Biochemist: The target is the ATP synthase epsilon chain: MKKSFKLEIVTPIKTFSFDNVTYAKCPGVNGYFGIMKNHTNSIINLTDGIISVKTDKDEIKFSCSYGIADINSDSSDDIEDKVLLLVENAQELEK

The starting design is a 117-residue nanobody: QLQLVESGGGLVQAGGSLRLSCTASGSTSIMGWFRQGPGKEREFVAVIRIRGGITYYVDSVKGRFTISRDNAKNTLYLQMNSLKSEDTAVYYCAAIRSGSSRSQFYWGKGTRVTVSS

In silico complex, binder last:
Amino acid sequence: MKKSFKLEIVTPIKTFSFDNVTYAKCPGVNGYFGIMKNHTNSIINLTDGIISVKTDKDEIKFSCSYGIADINSDSSDDIEDKVLLLVENAQELEK
Amino acid sequence: QLQLVESGGGLVQAGGSLRLSCTASGSTSIMGWFRQGPGKEREFVAVIRIRGGITYYVDSVKGRFTISRDNAKNTLYLQMNSLKSEDTAVYYCAAIRSGSSRSQFYWGKGTRVTVSS
């Protein structure tokens, strides 16, 4: 079973794309939440905070504005298994 | 380039109704509404995933607002009923373009809704 999924952080000016995400941690309005492969199909409201994206090689962090997470992960087809983090602003943090 | 044109904002008394429209110049995969009230940060209101028609609403508007879409006209609607003064805001249409290998987020200019007590 493949334990990774595709994730994109989408802003009006730039999109950050990751093909091999194993875990993402996102700032929800009710607290931080995690996303893994086969997360329930959901749309979750995001608040200002830090998005952490863990791949098979490293972990990358972004500061972000409010927005939504569109989690579409119930597909048996790999093309449909995708997480979109739709935010007005996002900036990759160094390190 | 995807263009989003909102309309339908205006002044309405509390308890009243208003219908917002947003026409997209091309195909979209996700469309939705955000709003920014006076002195507040922009917040999510409602979204519709075009494929399958799945909708999601912020708790504060559930039961009062209905998001819908006319696929033939590429037009998104927000029916707002039982309006409250706290619904006063500039409402922004947002969308993701269909068929792109990389998702790209687009915003409209906004349409103002004022709910008087």

How does it sit?

Structural biologist: Every structure here is predicted, and every binding outcome is inferred from those models rather than measured. Numbering runs sequentially along each chain.

The nanobody lies mostly against target strands. Its Phe44, Val47 and Tyr56 cover a patch formed by target Ile43 and Ile68, while its Arg49 forms a salt bridge with target Asp70. In CDR3, the third binding loop, Ser103 hydrogen-bonds to target Glu8, Thr15 and Lys82, and Ile96 and Phe105 meet target Leu86.

Biochemist: The first trial is F105Y. What does the added hydroxyl do?

Structural biologist: Computed binding stays about the same. Both rings rest against target Val10, Thr11, Pro12 and Leu86, and the hydroxyl finds no new partner. The starting design remains the parent, meaning the best design so far, on which the next trial is built.

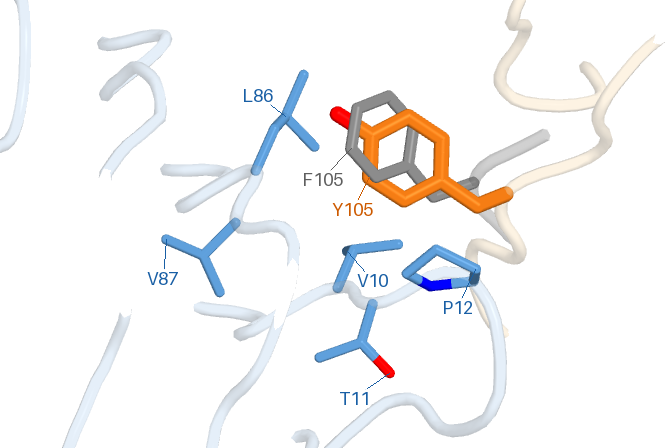
F105Y, with the old side chain gray, the new one orange, and target Val10, Thr11, Pro12, Leu86 and Val87 blue. Dashes in these pictures mark polar contacts in a single prediction; the text follows the consensus of the predictions, so the two can differ.

Biochemist: What about I96L, earlier in CDR3?

Structural biologist: Predicted stability is essentially unchanged, so the parent stays. Isoleucine lies against target Leu86, whereas leucine only grazes target Leu84, and binder Phe105 loses contact with target Thr11. Those small packing differences appear to matter little.

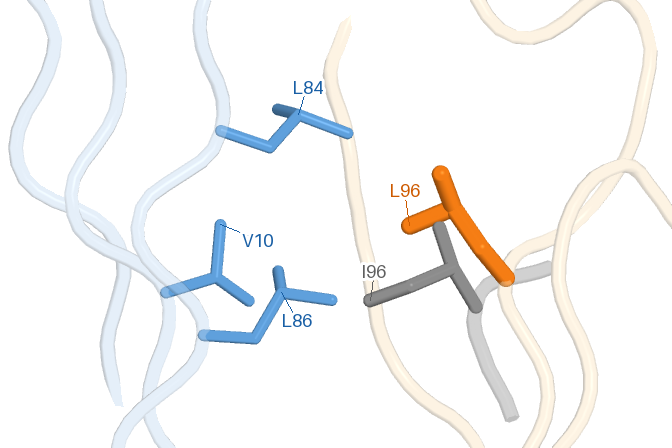
I96L beside target Val10, Leu84 and Leu86.

Biochemist: And R49H, Y56W and Q104L together?

Structural biologist: They are predicted to destabilize the complex and are dropped. In the parent, Arg49 in CDR2 pairs with target Asp70 and touches Asn72, Tyr56 meets target Ile43, and Gln104 skims target Val10 and Thr15. The variant cannot be placed reliably, so its contacts are unknown and no single substitution can be blamed.

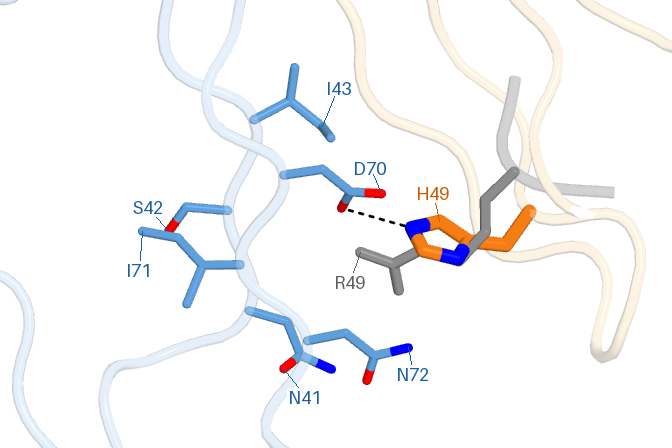
The R49H site, with target residues including Ile43, Asp70 and Asn72.

Biochemist: How do R102I and Q104P fare in CDR3?

Structural biologist: Computed binding goes down sharply, and the parent stands. Arg102 originally rests on target Thr15, with Gln104 at the edge of the interface, but the variant has no dependable docking arrangement. Proline might distort the backbone beside binder Ser103, though its effect cannot be separated from losing the arginine.

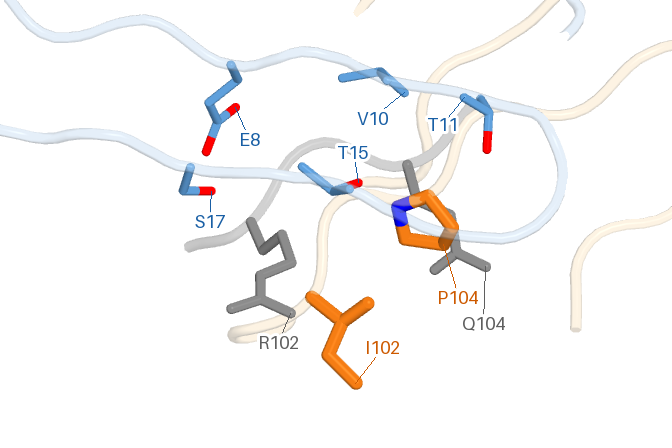
The R102I and Q104P sites near target Glu8, Val10 and Thr15.

Biochemist: What happens with S29R in CDR1 and I54L in CDR2?

Structural biologist: Computed binding goes up, making this the new parent. Neither original residue has a consistent target contact. Arg29 now forms a salt bridge with target Asp70, hydrogen-bonds to the backbone of Glu80 and Lys82, and lies against Leu84. Leu54 adds hydrophobic contact with target Ile43. Arginine's reach plausibly helps, but this trial cannot divide the credit.

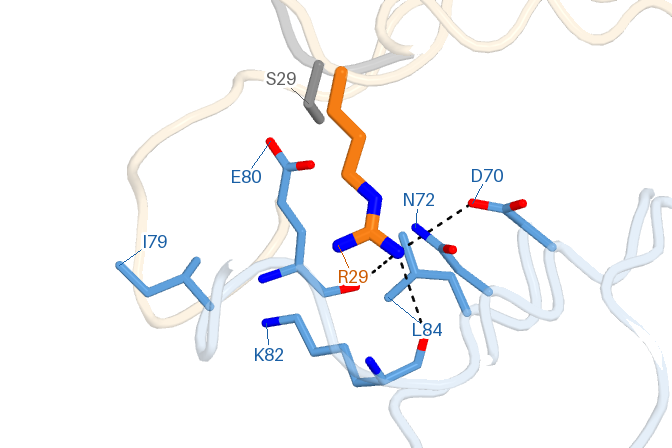
S29R among target Asp70, Glu80, Lys82 and Leu84.

Biochemist: On that parent, what does R49H with F105Y do?

Structural biologist: It leaves computed binding about level and is not kept. Arg49 bonds to target Asn41, Asp70 and the Ile71 backbone, whereas histidine only brushes that area. Tyr105 retains target Val10, Thr11 and Pro12 but loses Leu86. Binder Arg29 gains a salt bridge to target Glu80, which may offset these losses.

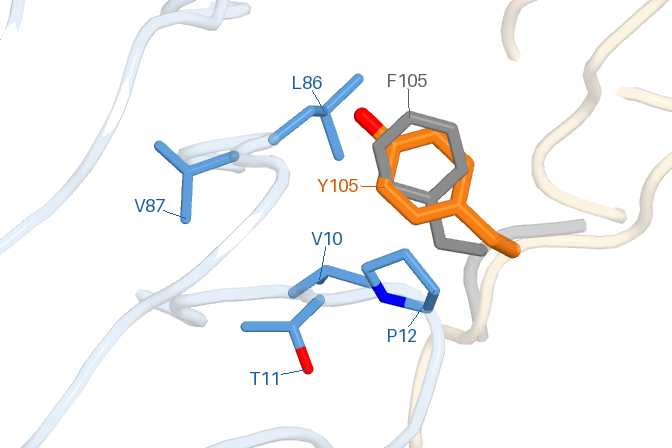
F105Y beside target Val10, Thr11, Pro12 and Leu86.

Biochemist: And a larger ring there, F105W?

Structural biologist: That is predicted to stabilize the complex and is carried forward. Of phenylalanine's target partners, tryptophan keeps only Leu86, so its own contacts do not explain the gain. Elsewhere, binder Phe44 picks up target Gly67 and Leu86, and binder Arg29 pairs with target Glu80. The larger ring may seat the whole nanobody a little differently.

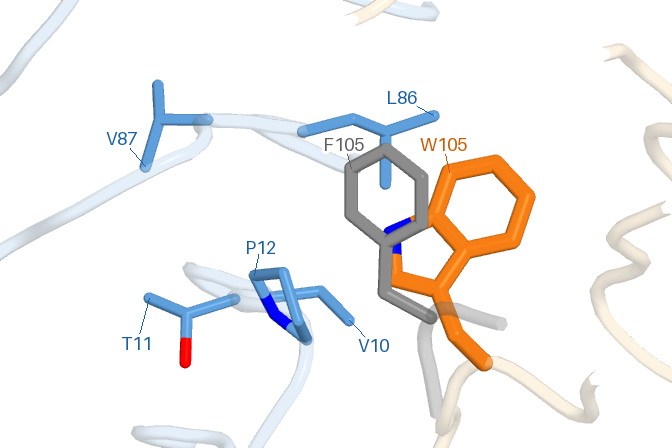
F105W with target Val10, Pro12, Leu86 and Val87.

Biochemist: What comes of S100A, R102T and Q104R, all in CDR3?

Structural biologist: There is no appreciable change in computed binding, so the parent is retained. Ala100 preserves serine's backbone hydrogen bond to target Lys82. Thr102 still touches target Thr15 but loses arginine's hydrogen bond to its backbone, and Arg104 is as peripheral as glutamine.

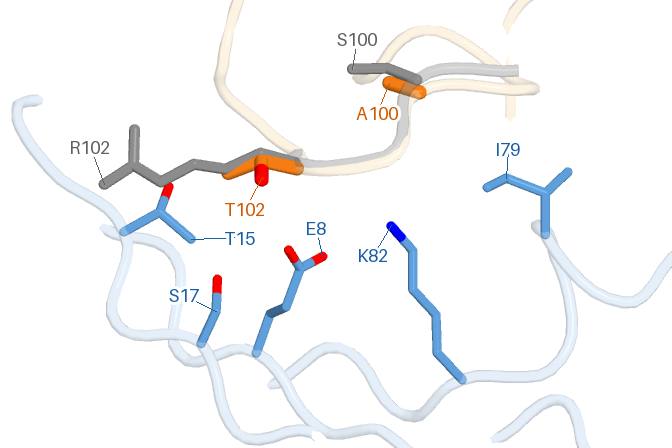
R102T and S100A near target Thr15, Ile79 and Lys82.

Biochemist: How about R29A, R49Q and S100E?

Structural biologist: Computed binding goes down, and the set is discarded. Ala29 loses all of arginine's contacts. Gln49 reduces a salt bridge and several other contacts to hydrogen bonding with target Asp70. Glu100 keeps the backbone bond to target Lys82. Nearby, binder Gly99 loses its bond to target Glu80, while binder Ser101 gains one to target Lys6. Each substitution makes the binder less positive, which probably suits this acidic patch poorly.

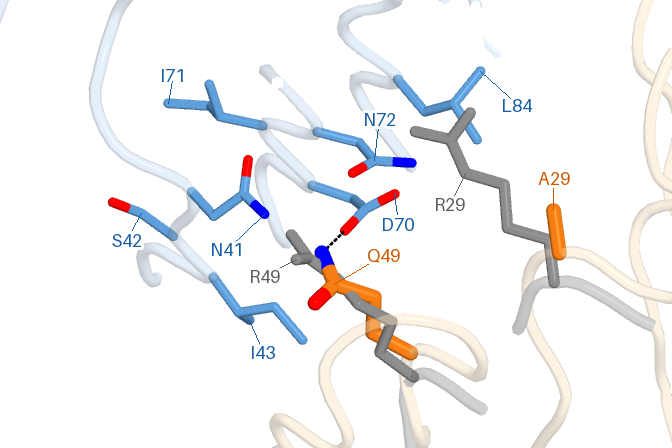
R49Q and R29A with target Asn41, Asp70, Asn72 and Leu84.

Biochemist: What does W105L do alone?

Structural biologist: It is predicted to destabilize the complex, so tryptophan stays. Leucine touches target Thr11 and Pro12 instead of Leu86. Binder Phe44 gives up target Gly67, Leu86 and a backbone bond to Glu88, moving onto Ile68, while binder Val47 and Tyr56 gain target Ile43. This supports the idea that tryptophan's bulk influences how the framework sits.

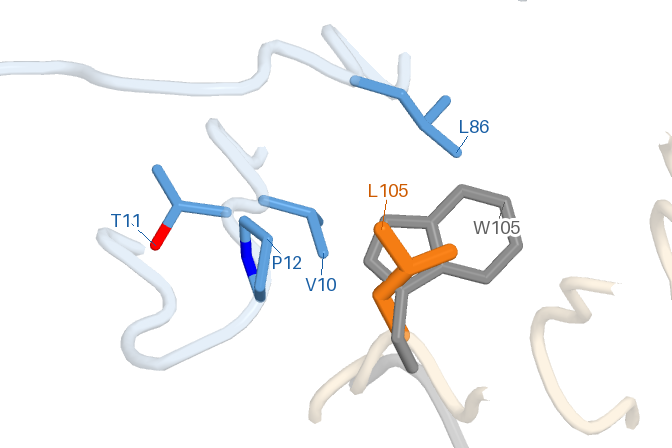
W105L beside target Val10, Thr11, Pro12 and Leu86.

Biochemist: And the consecutive substitutions S101T, R102M and S103T?

Structural biologist: Together they lower computed binding and are left behind. Thr101 makes firmer contact with target Ile79, but Met102 loses arginine's hold on target Thr15. Thr103 adds packing against target Val10 and Leu84 and keeps serine's hydrogen bonds, except the backbone one to Glu8. Binder Phe44 also loses packing with target Glu88. The lost interactions may outweigh the added ones.

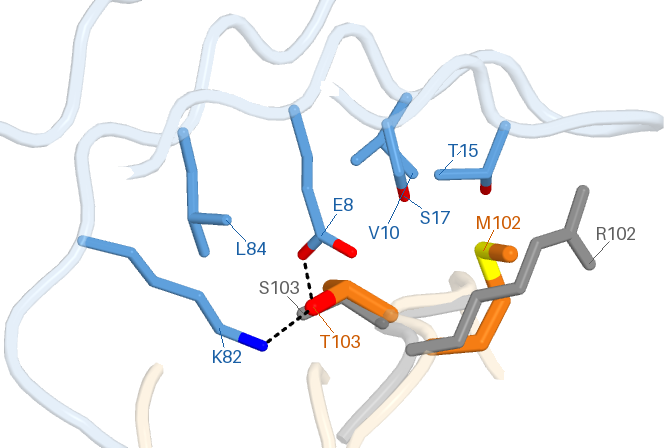
S103T and R102M near target Glu8, Val10, Thr15 and Lys82.

Biochemist: Where do R49K, I96D and G99K lead?

Structural biologist: To a large drop in computed binding, so the parent holds. No trustworthy placement emerges for the variant. In the parent, Arg49 bonds around target Asp70, Ile96 lies near target Val10, Leu84 and Leu86, and Gly99 makes a backbone bond to target Glu80. A charge beside that hydrophobic patch could be costly, as could replacing a flexible glycine, but neither is isolated.

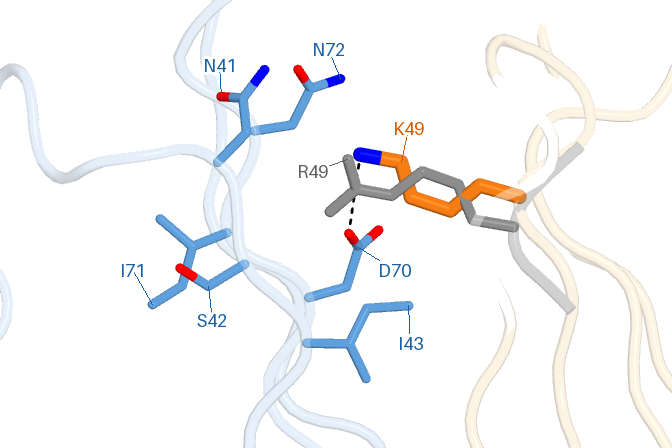
The R49K site with target Asn41, Ser42, Asp70 and Ile71.

Biochemist: What about R49S by itself?

Structural biologist: Computed binding holds roughly steady, and the parent keeps arginine. Serine gives up the salt bridge and the bonds to target Asn41, Ser42 and Ile71, yet still touches Ile43 and hydrogen-bonds to Asp70. Binder Arg29 adds a bond to that aspartate's backbone. Despite its many contacts, Arg49 appears replaceable.

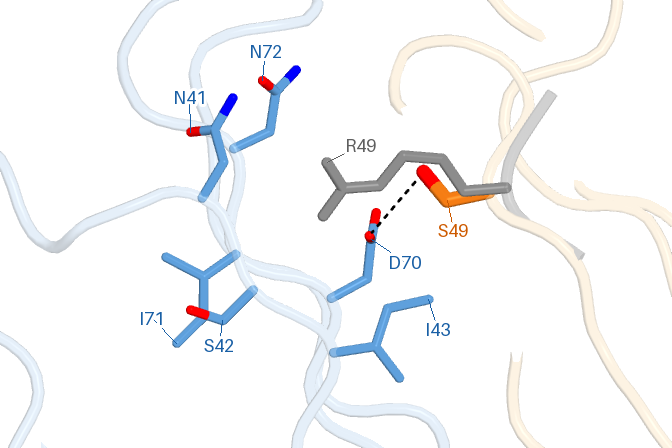
R49S beside target Asn41, Ile43, Asp70 and Ile71.

Biochemist: How does the combination R49L, R51T and W105N fare?

Structural biologist: It is predicted to destabilize the complex greatly and is not adopted. It removes the charges that pair Arg49 with target Asp70 and Arg51 with target Asp74, along with the ring against target Leu86. The variant's position is too uncertain to assign new contacts, and any of these losses could contribute.

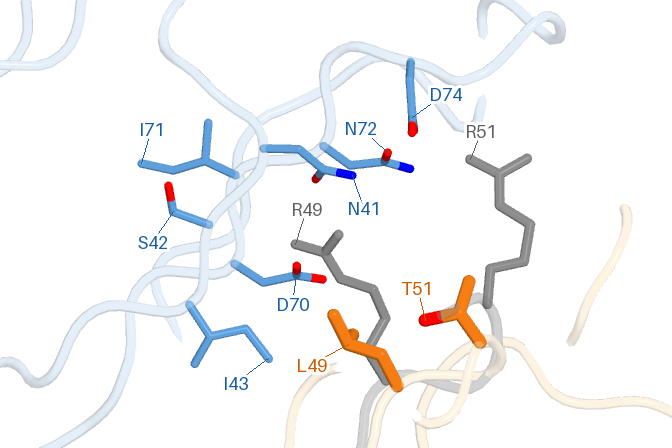
R49L and R51T, laid onto the parent's pose, near target Asp70, Asn72 and Asp74.

Biochemist: And S100A, S101T and Q104R as a set?

Structural biologist: Computed binding goes up, and all three enter the parent. The contacts do not explain why: position 100 keeps its backbone bond to target Lys82, position 101 still skims target Glu8, Ile79 and Lys82, and position 104 only grazes target Val10 and Thr15. Each substitution appears in an earlier set that brings no gain, but those sets also replace binder Arg102.

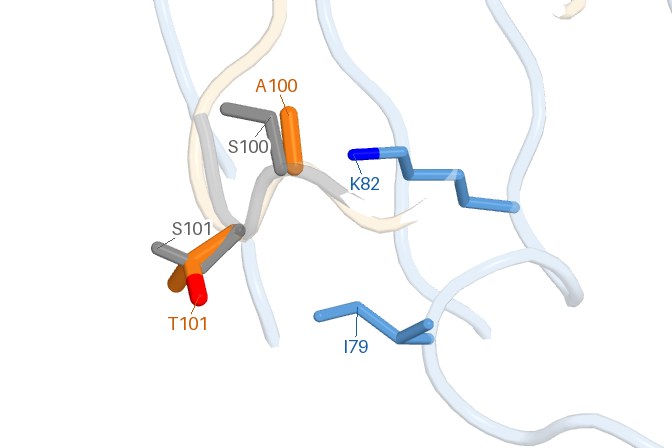
S100A and S101T beside target Ile79 and Lys82.

Biochemist: What does V47W do, just before CDR2?

Structural biologist: Computed binding falls steeply, so valine remains. Both side chains contact target Ile68, but with tryptophan, binder Phe44 loses target Gly67 and Leu86. The large ring probably lacks room and pushes the neighboring framework out of place.

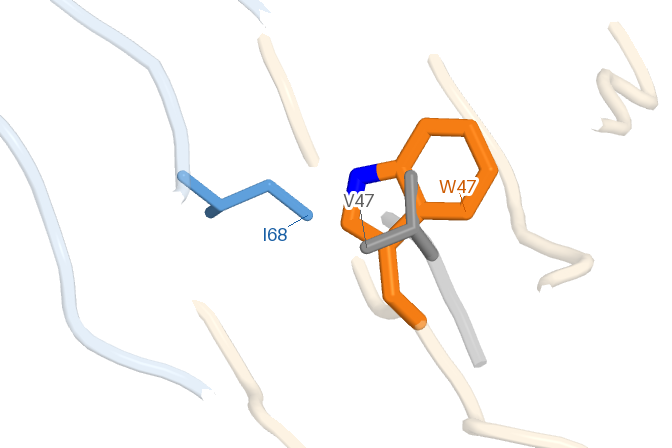
V47W against target Ile68.

Biochemist: And R29K, which keeps the positive charge?

Structural biologist: It is predicted to destabilize the complex and is set aside. Lysine loses arginine's salt bridges to target Asp70 and Glu80, its bonds to the target backbone and its contact with Leu84, and sits near the like charge of target Lys82. Binder Arg51 also loses packing against target Asp74. Charge alone seems insufficient here, since arginine's broad guanidinium group can bridge more partners.

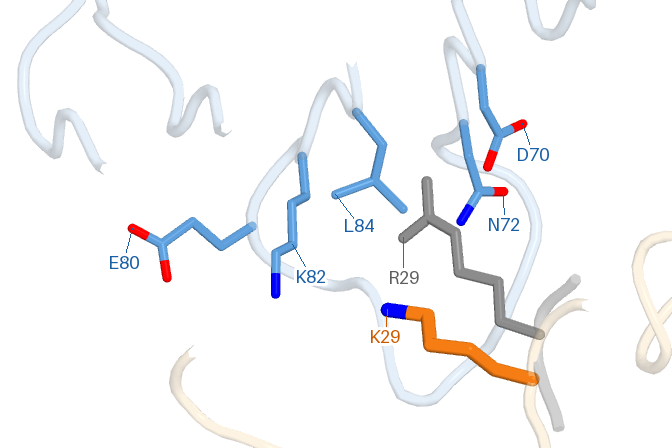
R29K among target Asp70, Glu80, Lys82 and Leu84.

Biochemist: Which design comes out best overall?

Structural biologist: The one carrying S29R, I54L, S100A, S101T, Q104R and F105W: QLQLVESGGGLVQAGGSLRLSCTASGSTRIMGWFRQGPGKEREFVAVIRIRGGLTYYVDSVKGRFTISRDNAKNTLYLQMNSLKSEDTAVYYCAAIRSGATRSRWYWGKGTRVTVSS

Its computed binding is far better than the starting design's, and its predicted interface is moderately confident.

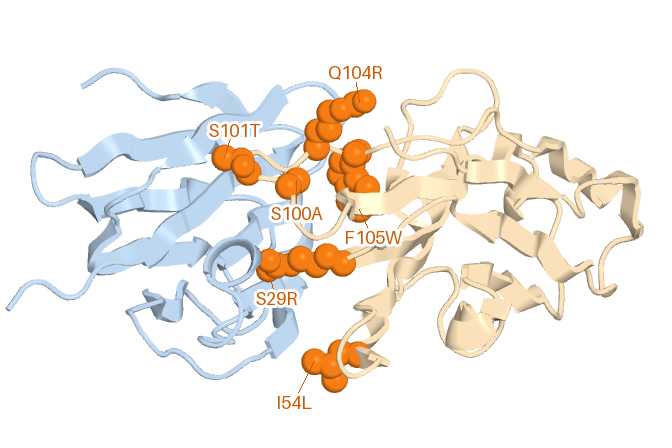
The whole final complex, with the target pale blue, the binder pale orange, and side chains that differ from the start as orange spheres.

Biochemist: So what does this target want from a binder?

Structural biologist: The predictions most clearly favor arginine at binder position 29, reaching target Asp70, Glu80 and the nearby backbone; tryptophan at 105, against target Leu86; and a compact valine at 47, over target Ile68. Binder Phe44, Leu54 and Tyr56 extend the packing, and Arg51 pairs with target Asp74, though none is varied alone.

In CDR3, they favor keeping Gly99, Arg102 and Ser103, which hydrogen-bond to the target, and a hydrophobic residue at 96, with Ala100, Thr101 and Arg104 as a group. That advice rests mostly on combined substitutions. Position 49 is more forgiving, accepting serine as well as arginine.

They disfavor lysine at 29, leucine at 105 and especially tryptophan at 47. Less certainly, they argue against removing several positive charges facing the acidic patch, placing aspartate at 96 or putting proline at 104.